Designing a minibinder against a GIY-YIG domain-containing protein from Legionellales

The target sequence, which may be one domain of the protein, is: MPEYTLYILLCDNQNLYTGITTDLDKRYQQHCNGSAAKYTRSFKPMAILKYWVIGSDRGQAQQLEYQVKKLPRTTKEHIIQHIHSTTELMNYLHHSKKLSGKHH

The starting binder, 74 residues long, is: SAAQFRRIYRQVRDFLARRGIEPSPEILDLIAKRVYAGKNPNFDMPEPLSDDAFDAMKELLGDDMDAFYAAFYP

Backbone model:
């Protein structure tokens, strides 16, 4: 079973790009070559800032991808710097979800 | 299986239709394939295509993305 990795890239426009893949090196090269996705071809990756190995459940990886994609930039910067394991990430997103659901 | 895919296709179509969204058949197929891929590990869904599906979903659904994920990614 392929293993999914959730990753965050720094792009040349200073934006952060979140994705999932079963082969991070191959996927990174696709982003560099402009063959990754039609809507994101207008900027180039500069670095892989962070990744977490999720496991073999594609649906779970897709759901976690969405949870990270929708985070504000400052929150993404926090998890890049402070959240090291996949278990920590899942716990953090659970608590974040509760805060978001309560006030907005 | 083909039957499961057709069921997911209809469910996605109906979810969008309830919100007044009528995508092209090509976009609907793309979104349905992404949902199907999440439930079927052996289904070949190229990662660039899966990302295109996500971008289409975000464009069409906007604020309804949370509801979509609750319905199709429990």
């Amino acid at each position: 079973m392929p293993e999914y990795t959730l990753y965050i890239l720094l792009c040349d426009n200073q934006n952060l790009y979140t994705g999932i893949t079963t082969d991070l090196d191959k996927r990174y090269q696709q982003h560099c070559n402009g063959s990754a996705a039609k809507y994101t071809r207008s900027f180039k990756p500069m670095a892989i800032l962070k990744y977490w190995v999720i496991g073999s459940d594609r649906g779970q990886a897709q759901q976690l991808e969405y949870q990270v994609k929708k985070l504000p930039r400052t929150t993404k910067e926090h998890i890049i710097q402070h959240i090291h394991s996949t278990t920590e990430l899942m716990n953090y997103l659970h608590h974040s979800k509760k805060l978001s659901g309560k006030h907005h | 299986s083909a039957a499961q895919f057709r069921r997911i296709y209809r469910q996605v179509r109906d979810f969008l239709a309830r919100r007044g969204i009528e995508p092209s058949p090509e976009i609907l197929d793309l979104i349905a394939k992404r949902v199907y891929a999440g439930k079927n590990p052996n289904f070949d869904m190229p990662e660039p295509l899966s990302d295109d599906a996500f971008d289409a979903m975000k464009e069409l659904l906007g604020d309804d993305m949370d509801a979509f994920y609750a319905a199709f990614y429990p």

On the target, the site includes T21, T22, R27 and K38, and a helix carrying R58, Q62, Q63, E65, Y66, K69 and K70. The binder meets it mainly with its second, third and fourth helices and nearby loops. All structures and outcomes here are computed predictions, not laboratory measurements. Each round mutates the best design so far, called the parent.

The first round changes R to H at position 34, E to V at 59 and Y to H at 73. The variant is predicted to be a severely compromised binder, with no reliable pose. In the parent, R34 pairs with target E65, and both R34 and Y73 pack against target Q62, while E59 has no steady contact. Histidine, shorter and mostly neutral, may replace neither adequately.

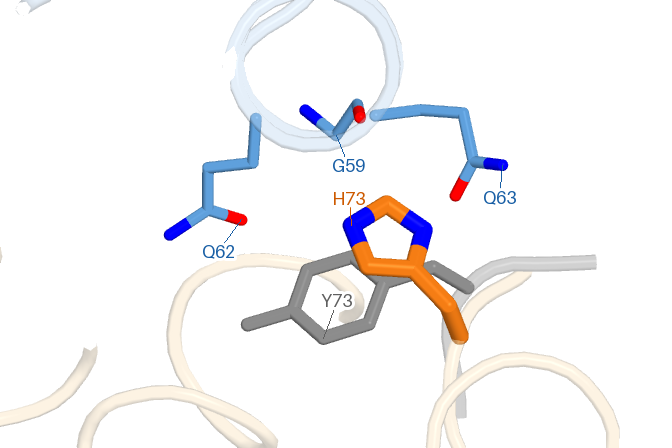
Y to H at position 73 near target G59, Q62 and Q63, with the old side chain gray, the new one orange and target residues blue. These views use one predicted model apiece and draw its polar contacts as dashes; the text follows the consensus of the predictions, so the two can differ.

Next come E to R at position 47, P to A at 48, D to T at 66 and Y to H at 73. Modelled binding is far weaker than the parent's, and the docking is uncertain. The parent's E47 hydrogen bonds to target T21 and T22 beside target R27, which would likely repel an arginine. Threonine at 66 also cannot keep the salt bridge to target K70.

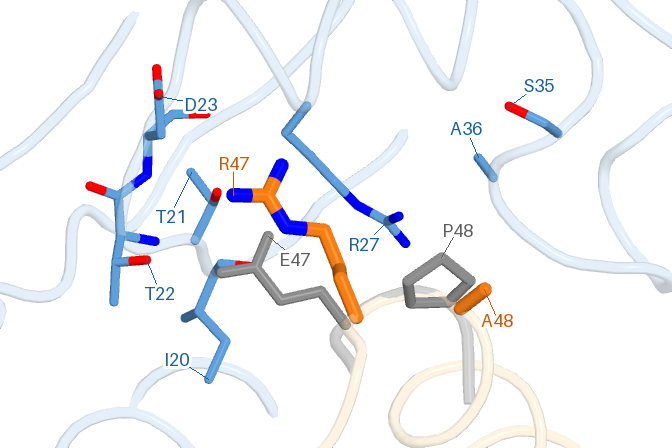
E to R at 47 and P to A at 48, overlaid on the parent's pose, near target T21, T22 and R27.

Changing S to T at position 50, D to K at 52, E to Q at 59 and Y to V at 69 probably impairs recognition severely, per the model, which finds no convincing pose. Lysine replaces an aspartate that lay against target K38, plausibly setting like charges together. Valine offers much less surface than the Y69 ring that rested on target Q63 and Y66.

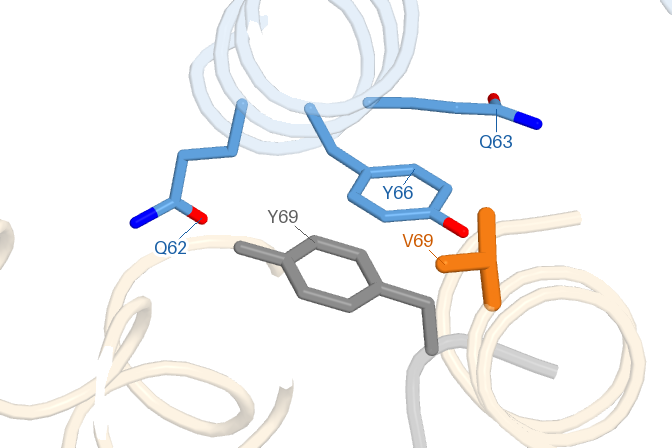
Y to V at 69, with target Q62, Q63 and Y66.

Consider E to A at position 47, P to K at 48, M to E at 65 and P to G at 74, which together greatly worsen predicted binding and leave the pose unresolved. Alanine lacks the carboxylate that engaged the target threonines, and lysine brings positive charge to where P48 rested on target R27. Glutamate is probably also a poor substitute for methionine against target Y66.

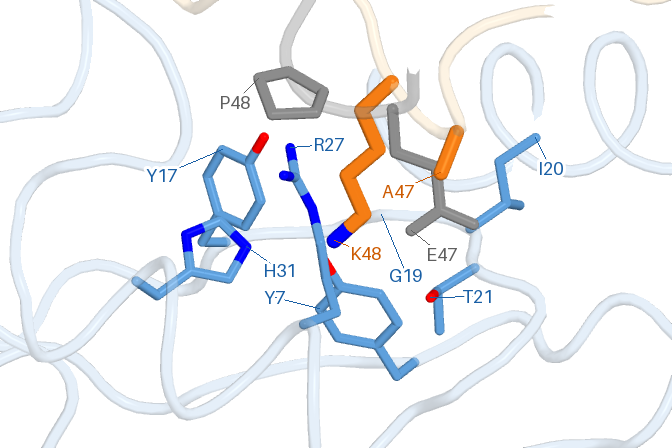
E to A at 47 and P to K at 48, overlaid on the parent's pose, near target T21 and R27.

With R to A at position 34, P to K at 48 and D to G at 55, we would expect binding far weaker than the parent's. No dependable pose emerges. Alanine cannot form the salt bridge to target E65, and lysine again occupies the position facing target R27. Glycine removes the side chain that touched target Y39 and may loosen the third helix.

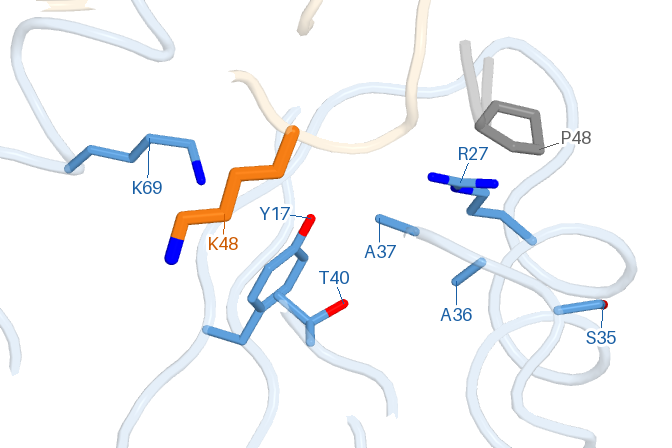
P to K at 48, overlaid on the parent's pose, near target R27 and A36.

In the variant with G to N at position 38, F to Y at 43, E to Y at 47 and Y to T at 73, the computed association is much weaker, with no settled pose. The parent's G38 hydrogen bonds to target G59, backbone to backbone, an approach that may leave little room for a side chain. The E47 carboxylate and Y73 ring are also gone, so several explanations compete.

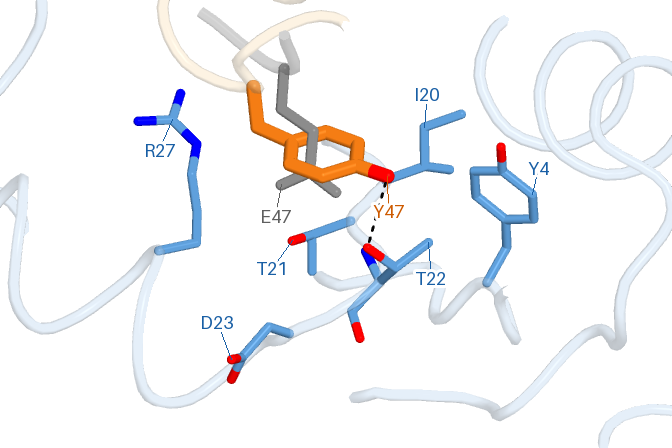
E to Y at 47, near target T21, T22 and R27.

The next variant carries N to D at position 40, M to L at 45 and P to D at 48. It is predicted to be an improved binder and becomes the parent. Where proline merely rested on target R27, D48 forms a salt bridge with it. D40 gains a backbone-mediated hydrogen bond to target R58, which L45, like the methionine before it, only grazes. Elsewhere, binder Y73 gains packing on target Q63, and binder D51 loses its hydrogen bond to target Y17. Added negative charge near two arginines is a plausible cause, though no mutation is tested alone.

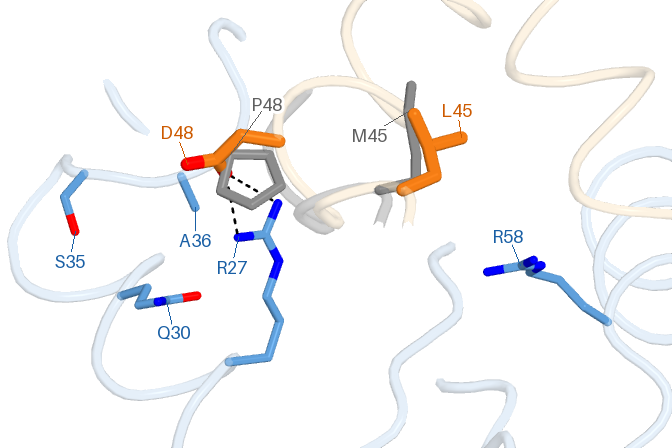
P to D at 48 and M to L at 45, with target R27, A36 and R58.

On this parent, E to T at position 47, D to K at 48, D to E at 66 and P to W at 74 give far weaker modelled binding and no trustworthy pose. Both E47 and D48 formed salt bridges with target R27. Removing one charge and reversing the other seems more disruptive than lengthening the acid at 66.

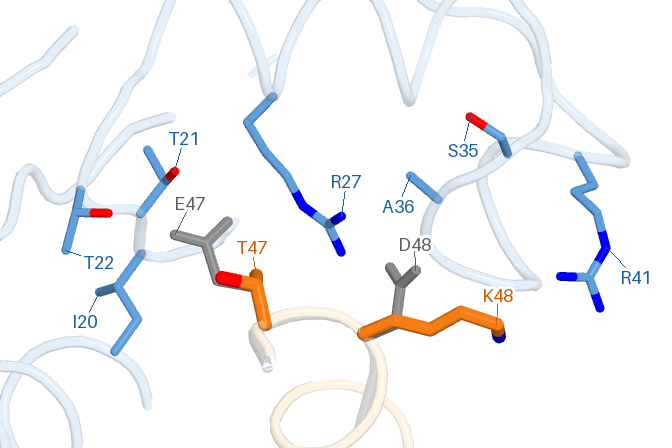
E to T at 47 and D to K at 48, overlaid on the parent's pose, near target T21, T22 and R27.

Per the model, P to Q at position 41, D to Y at 51, F to E at 54 and Y to I at 69 probably damage recognition badly, leaving the placement uncertain. D51 was another partner for target R27. F54 and Y69 both packed on target Y66, with F54 also touching target K69, so losing both rings likely dismantles much of the nonpolar contact.

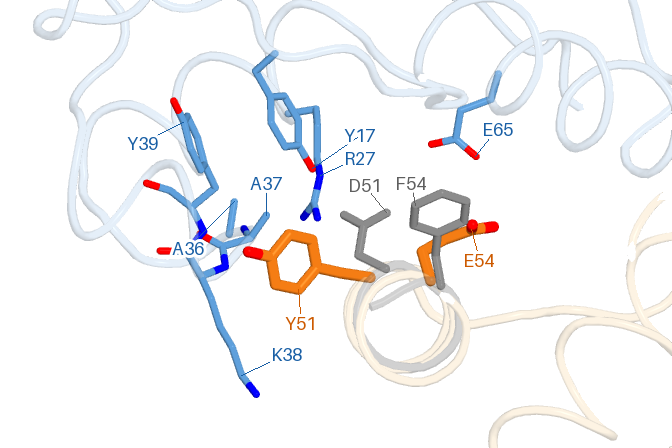
D to Y at 51 and F to E at 54, overlaid on the parent's pose, near target R27, Y39 and E65.

Now take R to L at position 34, G to A at 38 and M to A at 65, which sharply worsen predicted binding and yield no clear pose. Leucine cannot pair with target E65, and alanine at 65 offers little to target Y66. G38 only skims the target around G59 in this parent, but even a methyl group might crowd it.

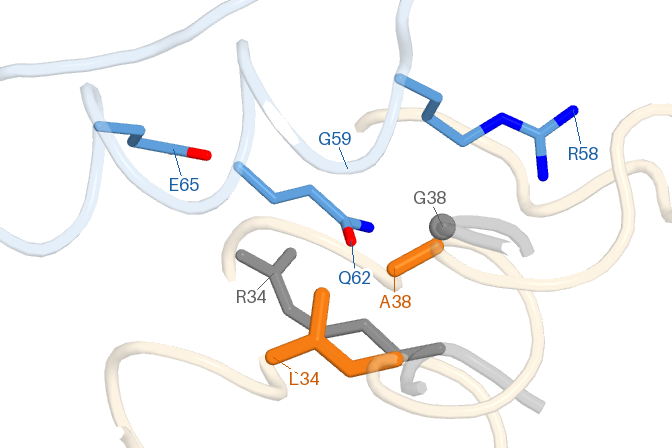
G to A at 38 and R to L at 34, with target G59, Q62 and E65.

For D to K at position 48, F to S at 54 and D to S at 66, expected binding falls far below the parent's, and the pose is undetermined. The mutations remove acids paired with target R27 and K70, along with a ring against target Y66. Any of these losses could contribute.

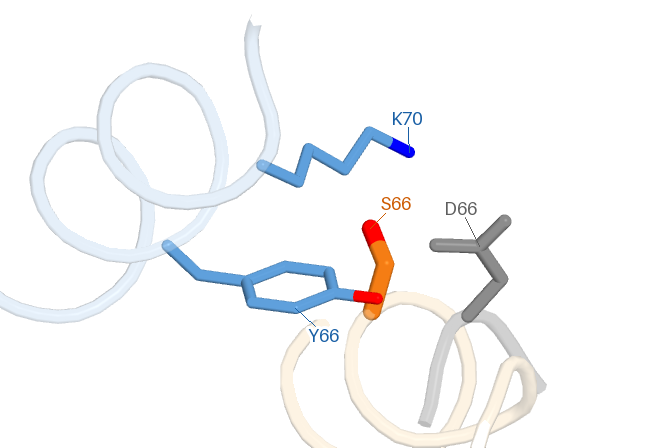
D to S at 66, overlaid on the parent's pose, with target Y66 and K70.

With A to L at position 37, F to W at 43, E to D at 47 and Y to A at 73, the modelled association is much weaker and the binder shifts. D47 keeps the salt bridge to target R27 but loses the hydrogen bonds to target T21 and T22, suggesting that length matters alongside charge. W43 retains the backbone bond to target R58, yet L37 hardly meets that arginine and A73 only brushes target Q63. Binder D48 picks up contacts with target A37 and K38, while binder R34 loses its hold on target Q62 and E65.

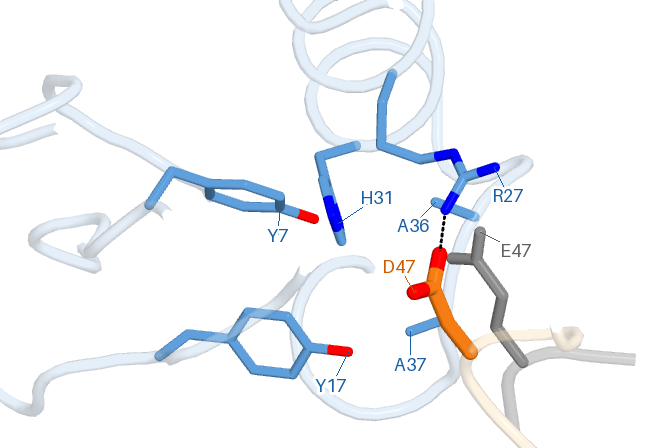
E to D at 47, with the parent overlaid on the new pose, near target Y17, R27 and A37.

Variant G to S at position 38, L to Y at 45 and Y to N at 73 is predicted to be a much poorer binder, also with a shifted pose. Positions 38 and 45 touch the target lightly both before and after. The clearer difference is at 73, where asparagine loses tyrosine's packing and hydrogen bonds with target Q62 and Q63, perhaps because it is too small. Binder R34 also loses its backbone bond to target Q62.

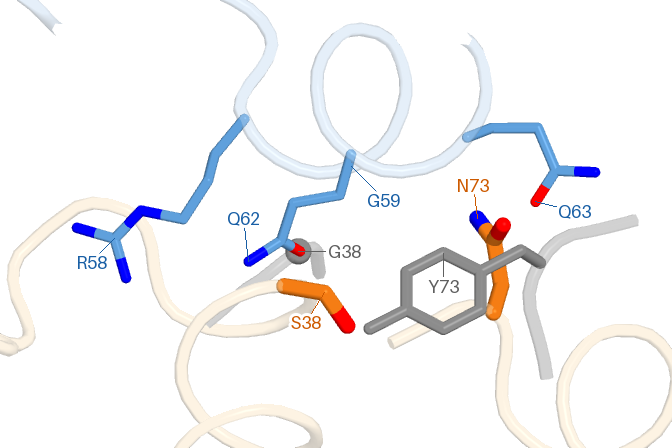
Y to N at 73 and G to S at 38, with target G59, Q62 and Q63.

The combination of D to G at position 51, M to L at 57 and M to E at 65 binds far more weakly in the prediction and lacks a credible pose. Glycine gives up a salt bridge to target R27 and may destabilize the helix, while glutamate replaces nonpolar packing on target Y66. M57 had no steady target contact.

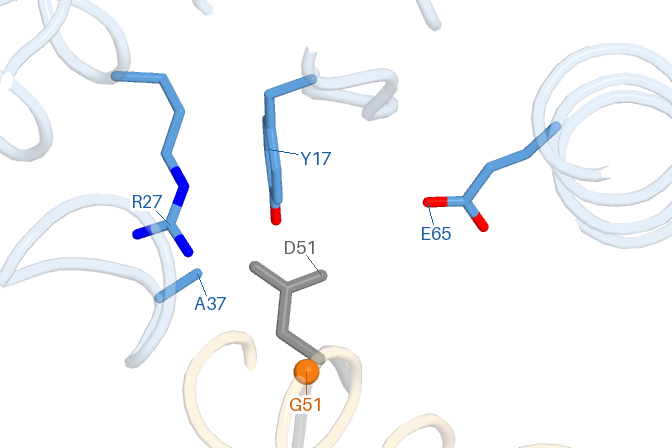
D to G at 51, overlaid on the parent's pose, near target Y17, R27 and E65.

The model suggests that R to M at position 34, G to L at 38, L to K at 45 and E to Q at 47 greatly impair recognition, with no firm pose. Methionine and glutamine roughly preserve shape but erase the charges that paired with target E65 and R27. Leucine may crowd target G59, and lysine adds positive charge at a position near target R58.

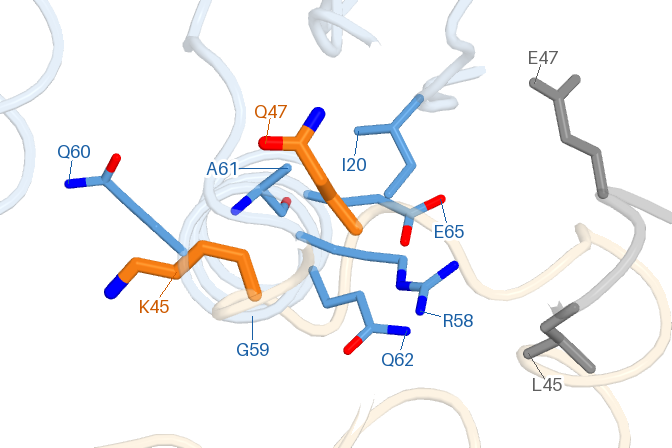
E to Q at 47 and L to K at 45, overlaid on the parent's pose, with target I20, R58 and Q62.

Consider P to A at position 41, F to I at 43 and M to A at 65, which markedly worsen predicted binding and leave no reliable pose. The contacts explain this only partly, since P41 just grazed target R58 and F43 bonded to it through the backbone. An altered loop shape, or the loss of M65 against target Y66, could be responsible.

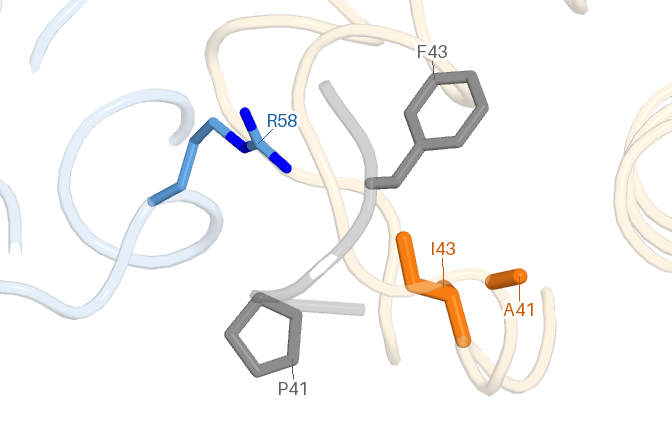
P to A at 41 and F to I at 43, overlaid on the parent's pose, with target R58.

For A to E at position 3, R to E at 6, I to V at 27 and S to D at 50, we would expect stronger binding, and this variant becomes the parent. Where serine only brushed target Q62, D50 hydrogen bonds to it and forms a salt bridge with target R58, despite lying near the like charge of target E65. The backbone bonds to that arginine rearrange, with binder L45 gaining one and binder A37 and F43 losing theirs. The other three mutated positions make no steady contact, so D50 is the likeliest contributor, although effects on folding or overall charge remain possible.

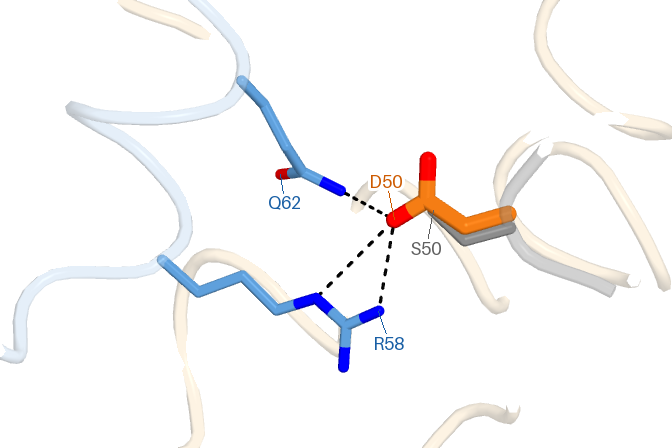
S to D at 50, with target R58 and Q62.

With D to S at position 50, D to F at 66 and Y to W at 73, the computed association is far weaker than in this parent. Serine gives up the bonds to target R58 and Q62. F66 keeps a backbone bond to target Y66 but loses the side-chain hydrogen bond and the salt bridge to target K70, and binder D48 parts from target R27. W73 preserves much of tyrosine's contact, so the lost charge pairs seem the better explanation.

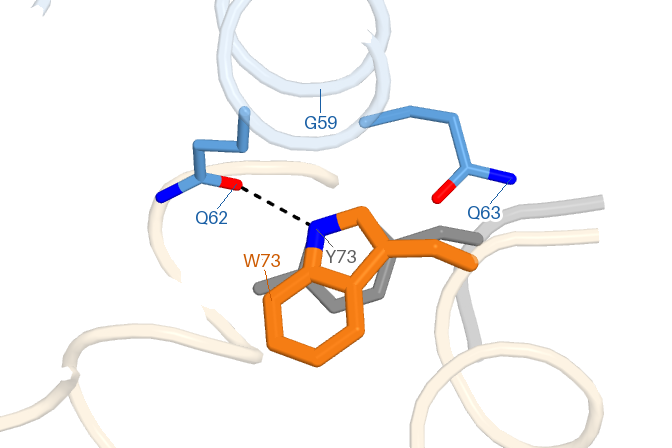
Y to W at 73, with target G59, Q62 and Q63.

Variant R to L at position 34, D to N at 50 and D to I at 66 is predicted to be severely compromised, with no well-defined pose. Each mutation neutralizes a salt-bridging residue, whose target partners were E65, R58 and K70 respectively. Asparagine keeps aspartate's shape, but the accompanying mutations prevent us from judging it alone.

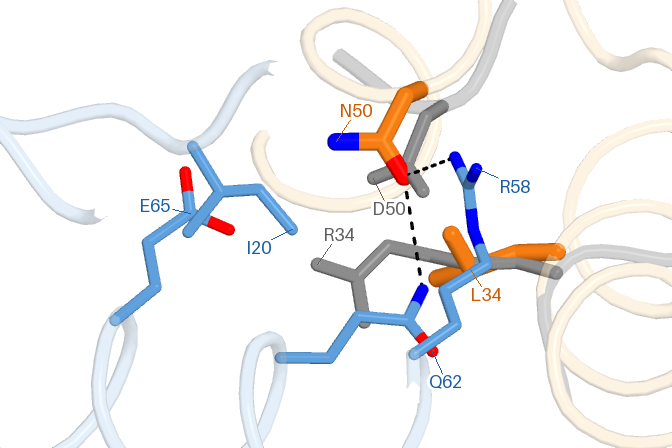
D to N at 50 and R to L at 34, with target R58, Q62 and E65.

The best design overall carries forward the mutations at positions 40, 45 and 48, together with those at 3, 6, 27 and 50. It has a confidently modelled interface and is predicted to bind far better than the starting design. Its sequence is: SAEQFERIYRQVRDFLARRGIEPSPEVLDLIAKRVYAGKDPNFDLPEDLDDDAFDAMKELLGDDMDAFYAAFYP

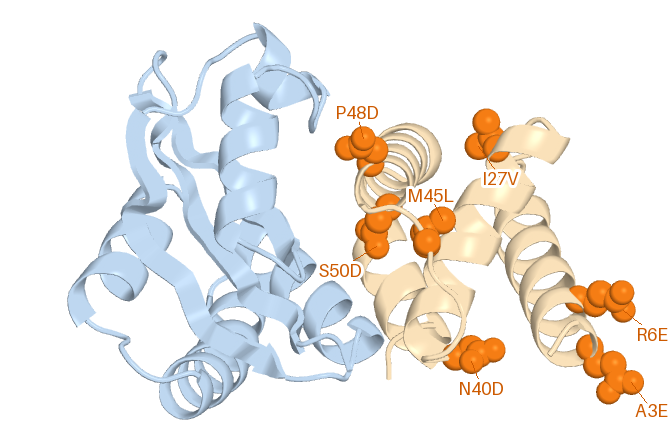
The final complex, with the target pale blue, the binder pale orange and side chains that differ from the start as orange spheres.

Because the mutations come in groups, preferences at single positions are inferences. The predictions favor an acidic third helix, with E47, D48 and D51 around target R27, and D50 between target R58 and Q62. Glutamate at 47 also has the length to reach target T21 and T22. Binder D66 pairs with target K70, while binder R34 supplies the positive partner for target E65.

Alongside these charges, the predictions favor aromatic or nonpolar side chains at binder F54, M65 and Y69 against target Y66, and binder Y73 against target G59, Q62 and Q63. Glycine at binder position 38 appears to suit the close approach to target G59. They argue against positive charge facing target R27, neutralizing the salt bridges, shrinking the packing residues, and adding bulk at position 38.